Mutating a minibinder against a bacterial hemerythrin-like protein

The binder covers a helical face of its target, a bacterial hemerythrin-like domain-containing protein. On this surface, acidic side chains and polar amides surround a phenylalanine and a few leucines. All structures and binding effects here are model predictions, and experiments might show something different.

Target sequence: MDTISRFLRADHHACDAAFGATEAAAAAGRWEIAAARFTGFRDDLERHLGREERILFPRFEARTGQCTGPTQVMRAEHEQMRTLVSLLERMVQARRREAFLNHADTLFTLIQQHNLKEEQVLHPTADQVLEDERITLLASMQQFPEHGSAAVAAGGQ

Starting binder sequence: DDDDDDDDDAFEFRAVFPLILEVERLLRSGTLTPRELLEFWKAILAINPEFAREFRAFYRVFLAGGDQASVQRALSAFMRALFRRAR

Computed backbone of the complex, before any changes:
């Protein structure tokens, strides 16, 4: 039986893998590959953040009555991630290897600190308090659109 | 591209090595936790970012929940990468 925790842990792992592939390409100075992999990582991360922000967190907040508790902290950390991702995008486009890798170290640390809180506390709590919504929530998150699917079709470069 | 002065890596390898021995001990005993792994990551990063980036590959395999053999192979690969850098 799949759980909210297991689904989102797999999502975290997929995002980490995409980030790692981007880092490897940038470290090797393969900038066309790094740019393409960064776009994939950014889109995977935004899809993951969207699953939480648009599907999971609202149901958790409604069920627990807590809009200023743990999900407020998680939303704030998501915005910190977006800031670092924007900075990394500029470094990839400018082909600045050392700056990219230094900021990537910071983003990796933020992601792991964030993921630990979610995986050890928030997501297991969601498994318990949202058990009666589990199948519906998993289906909604699985069907959540890939980031930039419409923008990718429209914004051809 | 590796820069031309790797002598500091040999010194920093000696600083990192005890941390790696502890990671190996905890992994072998089956008691390594994600919280401890994060602390090891931060400690290695503070000493040498390039060693930390090599450690990150092991870190990701551990978090993926691979079997014991896969996780141990990833740690061995990290150790080999460190020895190459620390000449």
């Amino acid at each position: 039986m799949d759980t909210i925790s297991r689904f989102l842990r797999a999502d975290h792992h997929a995002c980490d893998a995409a980030f790692g592939a981007t880092e490897a390409a940038a470290a090797a100075g393969r900038w066309e590959i790094a740019a393409a992999r960064f776009t994939g990582f950014r889109d995977d991360l935004e899809r993951h953040l969207g699953r939480e922000e648009r599907i999971l967190f609202p149901r958790f907040e409604a069920r627990t009555g807590q809009c200023t508790g743990p999900t407020q902290v998680m939303r704030a950390e998501h915005e910190q991630m977006r800031t670092l991702v924007s900075l990394l995008e500029r470094m990839v486009q400018a082909r600045r290897r050392e700056a990219f890798l230094n900021h990537a170290d910071t983003l990796f640390t933020l992601i792991q600190q964030h993921n630990l809180k979610e995986e050890q506390v928030l997501h297991p709590t969601a498994d318990q308090v949202l058990e009666d919504e589990r199948i519906t929530l998993l289906a909604s998150m699985q069907q959540f659109p890939e980031h930039g699917s419409a923008a990718v079709a429209a914004g051809g470069q | 591209d590796d820069d031309d002065d790797d002598d500091d890596d040999a010194f920093e390898f000696r600083a990192v090595f005890p941390l790696i021995l502890e990671v190996e001990r905890l992994l072998r005993s089956g008691t390594l936790t994600p919280r401890e792994l994060l602390e090891f990551w931060k400690a290695i990063l503070a000493i040498n970012p390039e060693f930390a980036r090599e450690f990150r590959a092991f870190y990701r395999v551990f978090l993926a929940g691979g079997d014991q053999a896969s996780v141990q192979r990833a740690l061995s690969a990290f150790m080999r990468a460190l020895f190459r850098r620390a000449r």

The binder has 87 residues and meets the target with its second and third helices. Each trial mutates the template, meaning the best design so far, and is compared with it. Mutations are always in the binder, and target residues are labelled as such.

1. W41, in helix 2, lies against target F108 and hydrogen-bonds to target T109. In which direction does W41Y shift affinity? Result: Upward; predicted affinity rises, and Y41 enters the template. Tyrosine keeps the F108 contact without the hydrogen bond, so that bond seems dispensable, and the smaller ring may fit more comfortably.

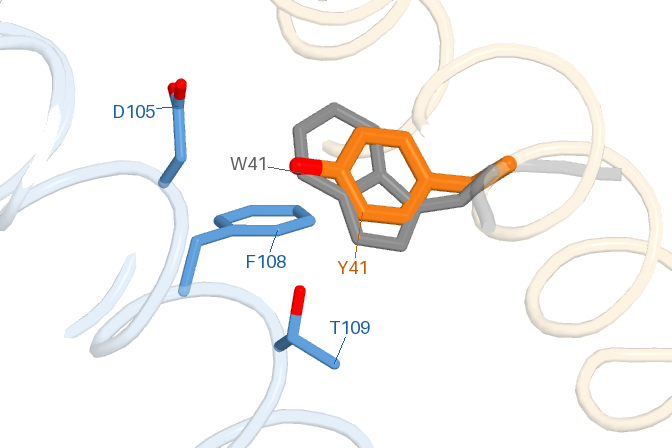
W41Y near target D105, F108 and T109, with the old side chain gray, the new one orange and target residues blue. The close-ups each come from a single predicted structure, whose polar contacts are dashed; only those that persist from model to model count as bonds in the text.

2. L38, in helix 2, rests on target Q112 and Q113. R60, in helix 3, touches target D16 and F108, hydrogen-bonds to the D16 backbone and forms a salt bridge with target E23. Would L38N+R60K hurt binding? Result: Yes, it is predicted to hurt badly, and no reliable pose emerges. Asparagine offers less nonpolar surface, and lysine lacks arginine's spread of hydrogen-bond donors; either could be responsible.

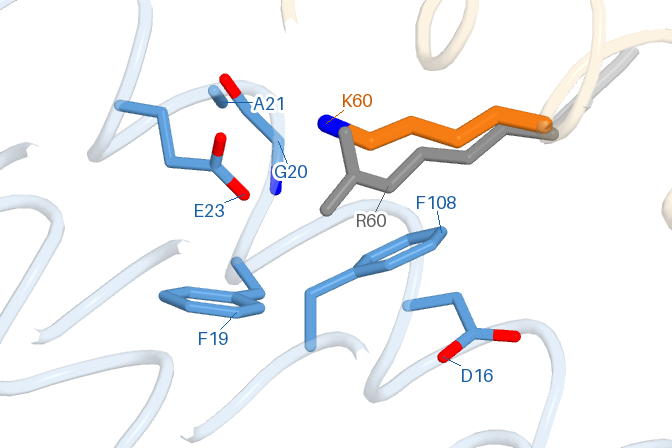
R60K, laid onto the earlier design's pose, near target D16, E23 and F108.

3. In helix 3, Y59 contacts target F108 and Q112, while the backbone of L63 hydrogen-bonds to target H13. Is Y59F+L63N an improvement over the template? Result: Yes, a predicted improvement, and both mutations are kept. F59 preserves the ring's contacts, and N63 keeps the backbone bond while adding a hydrogen bond to target Q112. Shedding a hydroxyl beside F108 or gaining a polar partner for Q112 could each help.

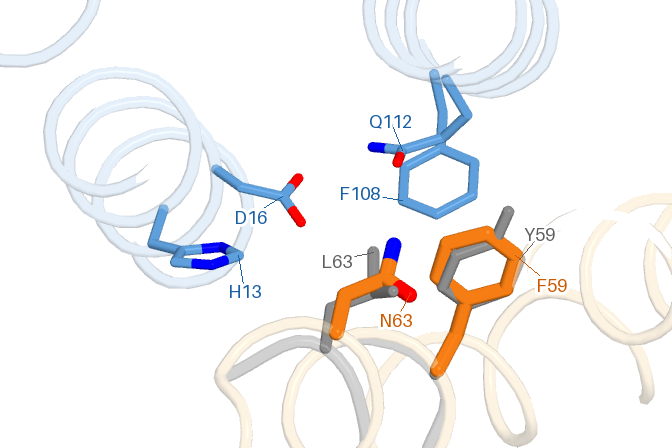
Y59F+L63N with target H13, D16, F108 and Q112.

4. R53, in helix 3, touches target L101, hydrogen-bonds to target N102 and pairs with target D105. Nearby R56 forms salt bridges with target E23 and D105 and touches target F108. Up, down or flat: how does R53K+R56Q affect binding? Result: Sharply down in the prediction, with no dependable placement of the binder. Glutamine removes a charge between two acids, and lysine may not reproduce R53's several interactions.

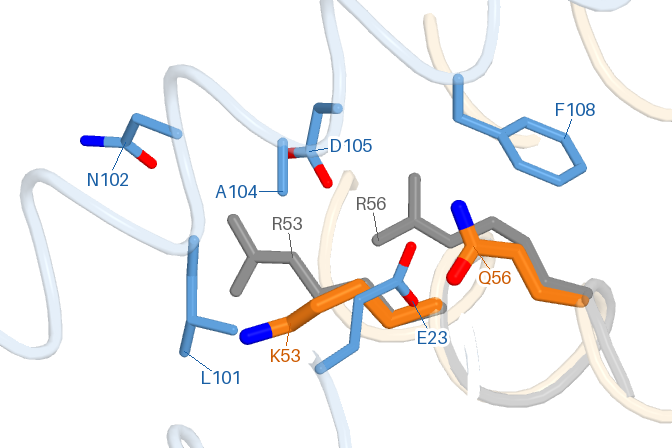
R53K+R56Q, laid onto the earlier design's pose, near target E23, L101, N102, D105 and F108.

5. Y41 and F59 both lean on target F108, and F59 also meets target Q112. Which way does Y41N+F59Y move affinity? Result: Downward; computed affinity drops steeply. N41 only grazes F108, and binder R35 loses its contact with target L116. Y59 keeps its contacts and adds a hydrogen bond to Q112, which evidently does not compensate. Lost cover over F108 is a plausible cause, though neither mutation is tested alone.

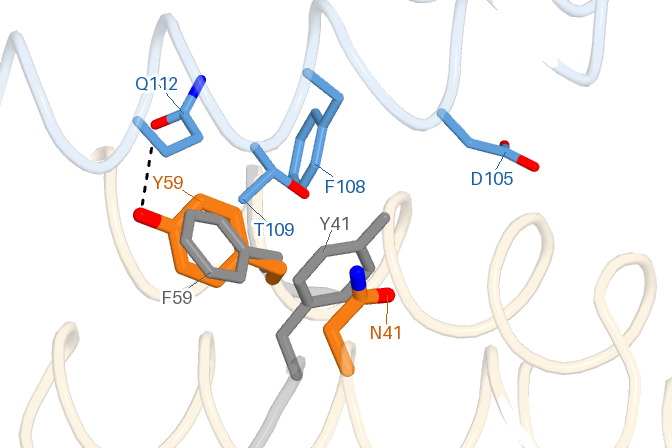
Y41N+F59Y with target D105, F108, T109 and Q112.

6. Y41 contacts target F108, while P49, in helix 3, just brushes target D105. Would Y41I+P49N weaken binding? Result: Yes, it is predicted to weaken it greatly. I41 still reaches F108, and N49 makes only faint contact with target N102 and D105. Binder R35 trades its contact with target L116 for a hydrogen bond to target Q120. The contacts hardly explain so large a loss; the missing ring or the loss of proline's rigidity might.

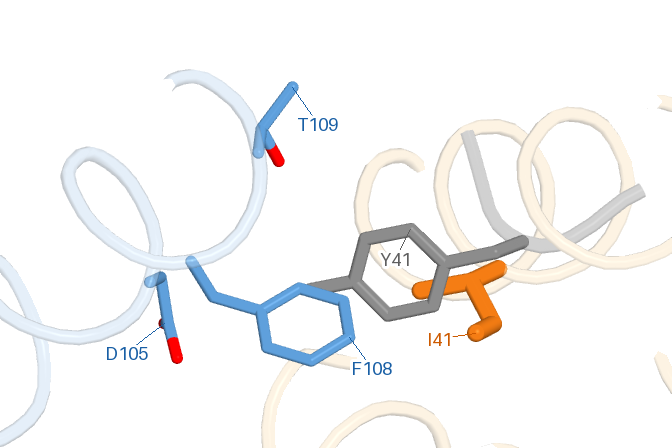
Y41I beside target D105, F108 and T109.

7. Y41 sits against target F108, and N63 hydrogen-bonds to target Q112 and, through its backbone, to target H13. Does Y41W+N63F improve on the template? Result: No, it is a large predicted step backward, and the pose becomes uncertain. Tryptophan was compatible with a defined pose in the starting design, so suspicion falls on a bulky ring at 63, although the two effects are not separated.

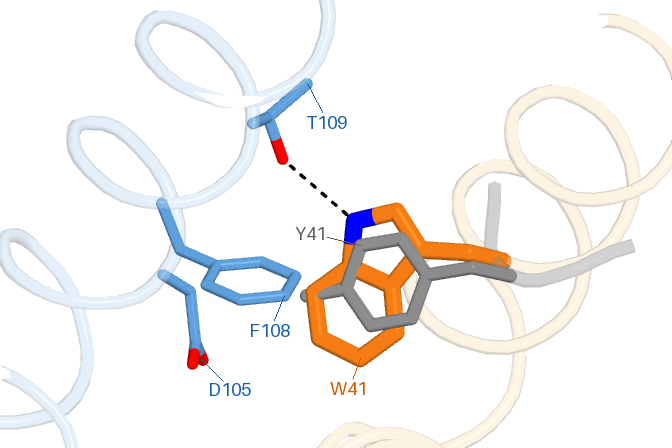
Y41W beside target D105, F108 and T109.

8. L45, in helix 2, touches target D105, and R53 engages target L101, N102 and D105. Does L45Y+R53K send binding up, down or leave it flat? Result: Far down, by prediction, with no trustworthy pose. Both mutations disturb the surroundings of D105. This second loss involving R53K suggests that arginine matters, but tyrosine could also crowd the site.

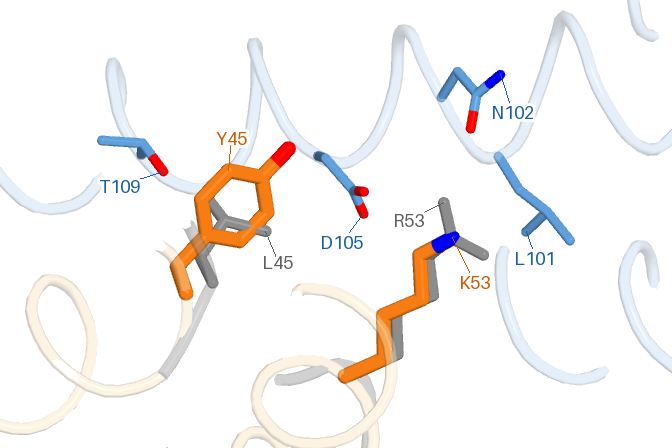
L45Y+R53K near target L101, N102, D105 and T109.

9. D8 lies in a loop and has no lasting contact with the target. In which direction does D8R shift affinity? Result: Neither; predicted affinity is about unchanged, and the template stays. R8 finds no steady partner either, which probably explains why reversing the charge matters so little.

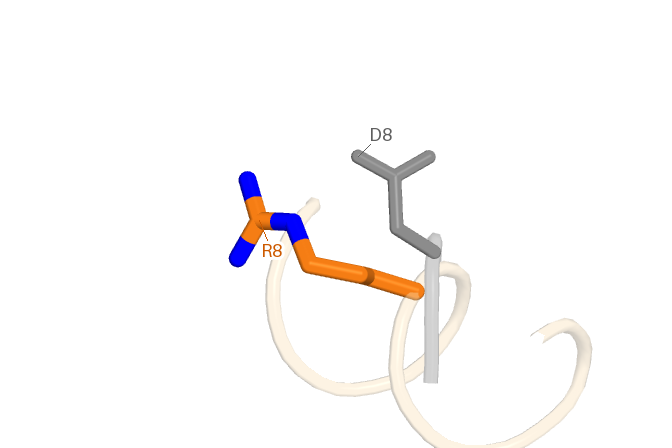
D8R, with no target residue close enough to be drawn.

10. R14 and L21 sit in helix 1, and neither touches the target consistently. Would R14E+L21R hurt binding? Result: No, it is predicted to help a great deal, and both mutations join the template. The new side chains also stay out of steady contact. The one addition at the interface places binder E50 near target E98, a like-charge pairing that should if anything repel. The contacts do not explain the gain; an effect on the binder's own fold is possible.

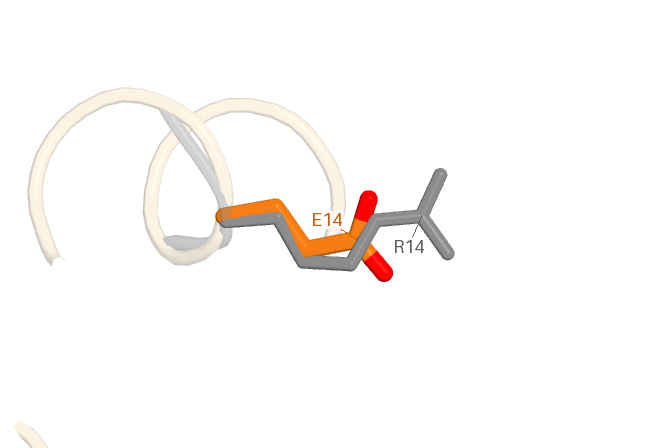
R14E, with no target residue near enough to show.

11. R56 bridges target E23 and D105 and lies against both, as well as target F108. Is R56K an improvement over the template? Result: No, it is predicted to be on par, so R56 stays. Lysine makes less close contact with the acids but retains both salt bridges and the F108 contact. A positive charge on a long side chain appears sufficient here.

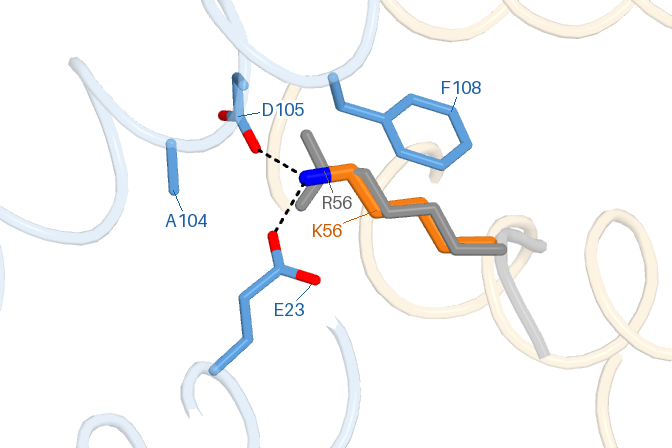
R56K among target E23, A104, D105 and F108.

12. R60 engages target D16, E23 and F108. In the current template, N63 makes backbone hydrogen bonds to target R9 and H13. Up, down or flat: what does R60K+N63Q do to binding? Result: Steeply down in the model, which cannot settle on a pose. Both substitutions look conservative, but R60K has now appeared in two large losses. Arginine's flat, branched tip may be needed, though the longer glutamine could contribute.

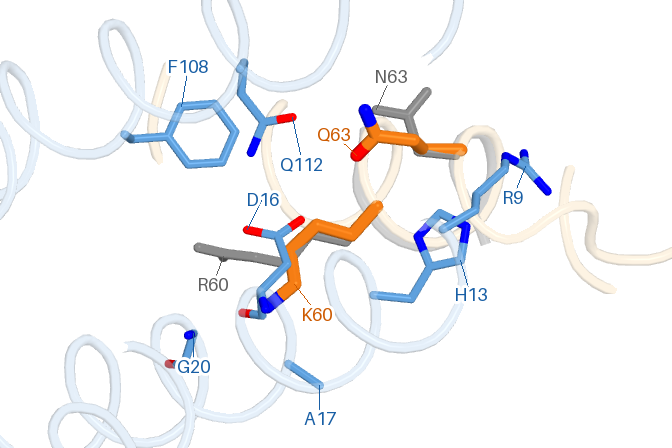
R60K+N63Q, laid onto the earlier design's pose, near target R9, H13, D16, F108 and Q112.

13. A64, in helix 3, makes only glancing contact with target H13. Which way does A64R move affinity? Result: Neither way; computed affinity holds roughly level, and A64 stays. Arginine rests more fully against H13, but extra contact at this edge of the site seems to be worth little.

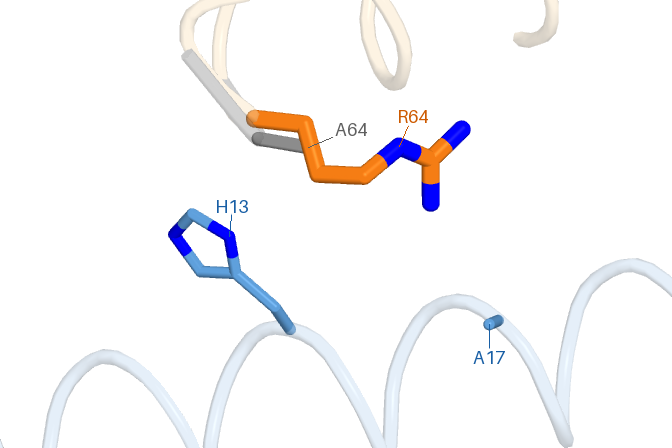
A64R beside target H13 and A17.

14. Y41 meets target F108, and the N63 backbone bonds to target R9 and H13. Would Y41W+N63Y hurt binding? Result: Yes, it is predicted to hurt considerably. W41 touches F108 and restores the hydrogen bond to target T109, and binder K42 also contacts T109. Y63 keeps the bond to H13 but loses the one to R9. As in trial 7, a ring at 63 may fit poorly, but it again comes with tryptophan, already disfavored in trial 1.

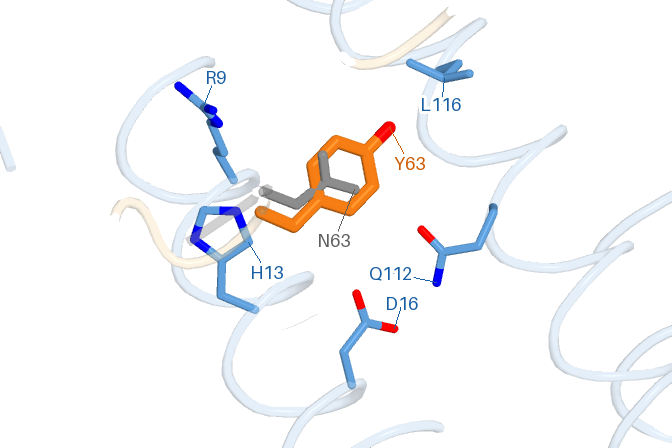
N63Y among target R9, H13, D16, Q112 and L116.

15. R53 holds target L101, N102 and D105, while R60 holds target D16, E23 and F108. Does R53K+R60H improve on the template? Result: No, it is a major predicted setback, leaving no convincing pose. Histidine is shorter than arginine and mostly uncharged, so it would struggle to replace the E23 salt bridge. Lysine at 53 may compound the damage.

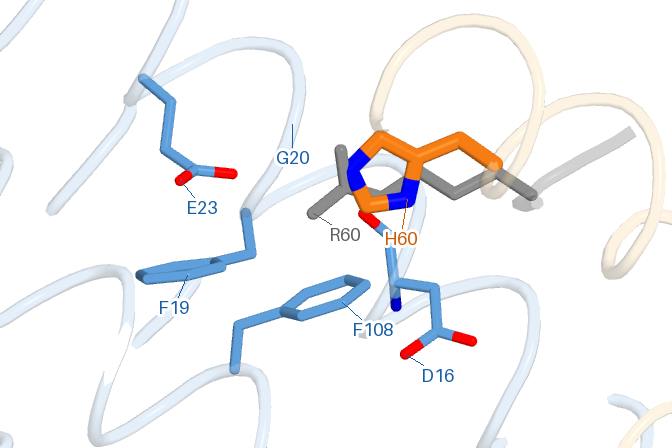
R60H near target D16, F19, G20, E23 and F108.

16. L45 lies against target D105, and R56 spans target E23, D105 and F108. Up, down or flat: how does L45H+R56K affect binding? Result: Up in the prediction, and both mutations are kept. H45 still touches D105 and now hydrogen-bonds to it, while K56 preserves both salt bridges and the F108 contact. Since R56K alone was neutral on this template, the gain probably comes from histidine, which gives the acid a polar partner that leucine could not.

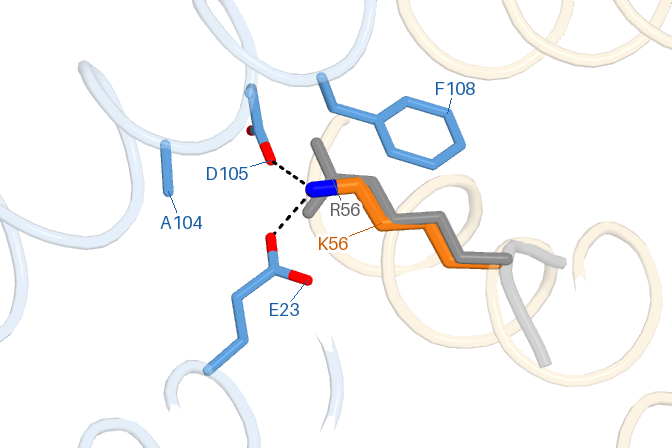
R56K with target E23, A104, D105 and F108.

The best design overall carries R14E+L21R+W41Y+L45H+R56K+Y59F+L63N. It is predicted to bind far better than the starting design, and its interface is modelled with confidence.

Final binder sequence: DDDDDDDDDAFEFEAVFPLIREVERLLRSGTLTPRELLEFYKAIHAINPEFAREFKAFFRVFNAGGDQASVQRALSAFMRALFRRAR

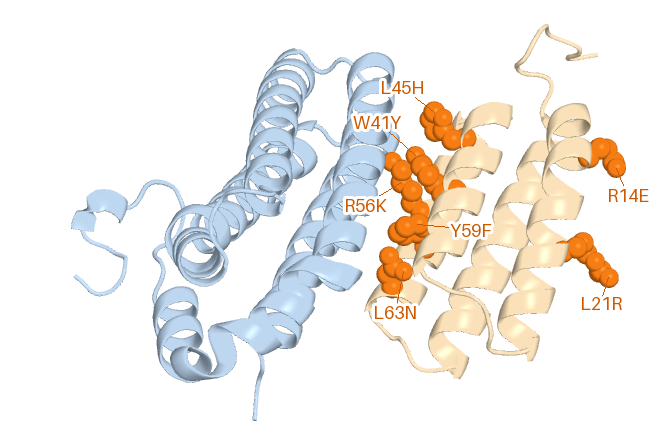
The whole final complex, with the target pale blue, the binder pale orange and side chains that differ from the start as orange spheres.

The predictions favor a binder that covers target F108 with aromatic rings and meets the surrounding acids with positive charges and hydrogen-bond donors. Tyrosine at binder position 41 and phenylalanine at 59 supply the rings. Arginine at 53 serves target N102 and D105, arginine at 60 serves target D16 and E23, and either lysine or arginine at 56 links target E23 with D105. Histidine at 45 adds a donor for D105. Toward the edge, the favored design has leucine at 38, against target Q112, Q113 and L116, and a compact asparagine at 63. Positions 8 and 64 tolerate arginine without benefit, while E14 with R21 is favored for reasons the interface does not reveal.

The predictions argue against replacing R53 or R60, even with lysine, removing the charge at 56, giving up the ring at 41, or placing large aromatics at 45 or 63. Each of these warnings rests on paired mutations, so the share owed to any single change remains uncertain.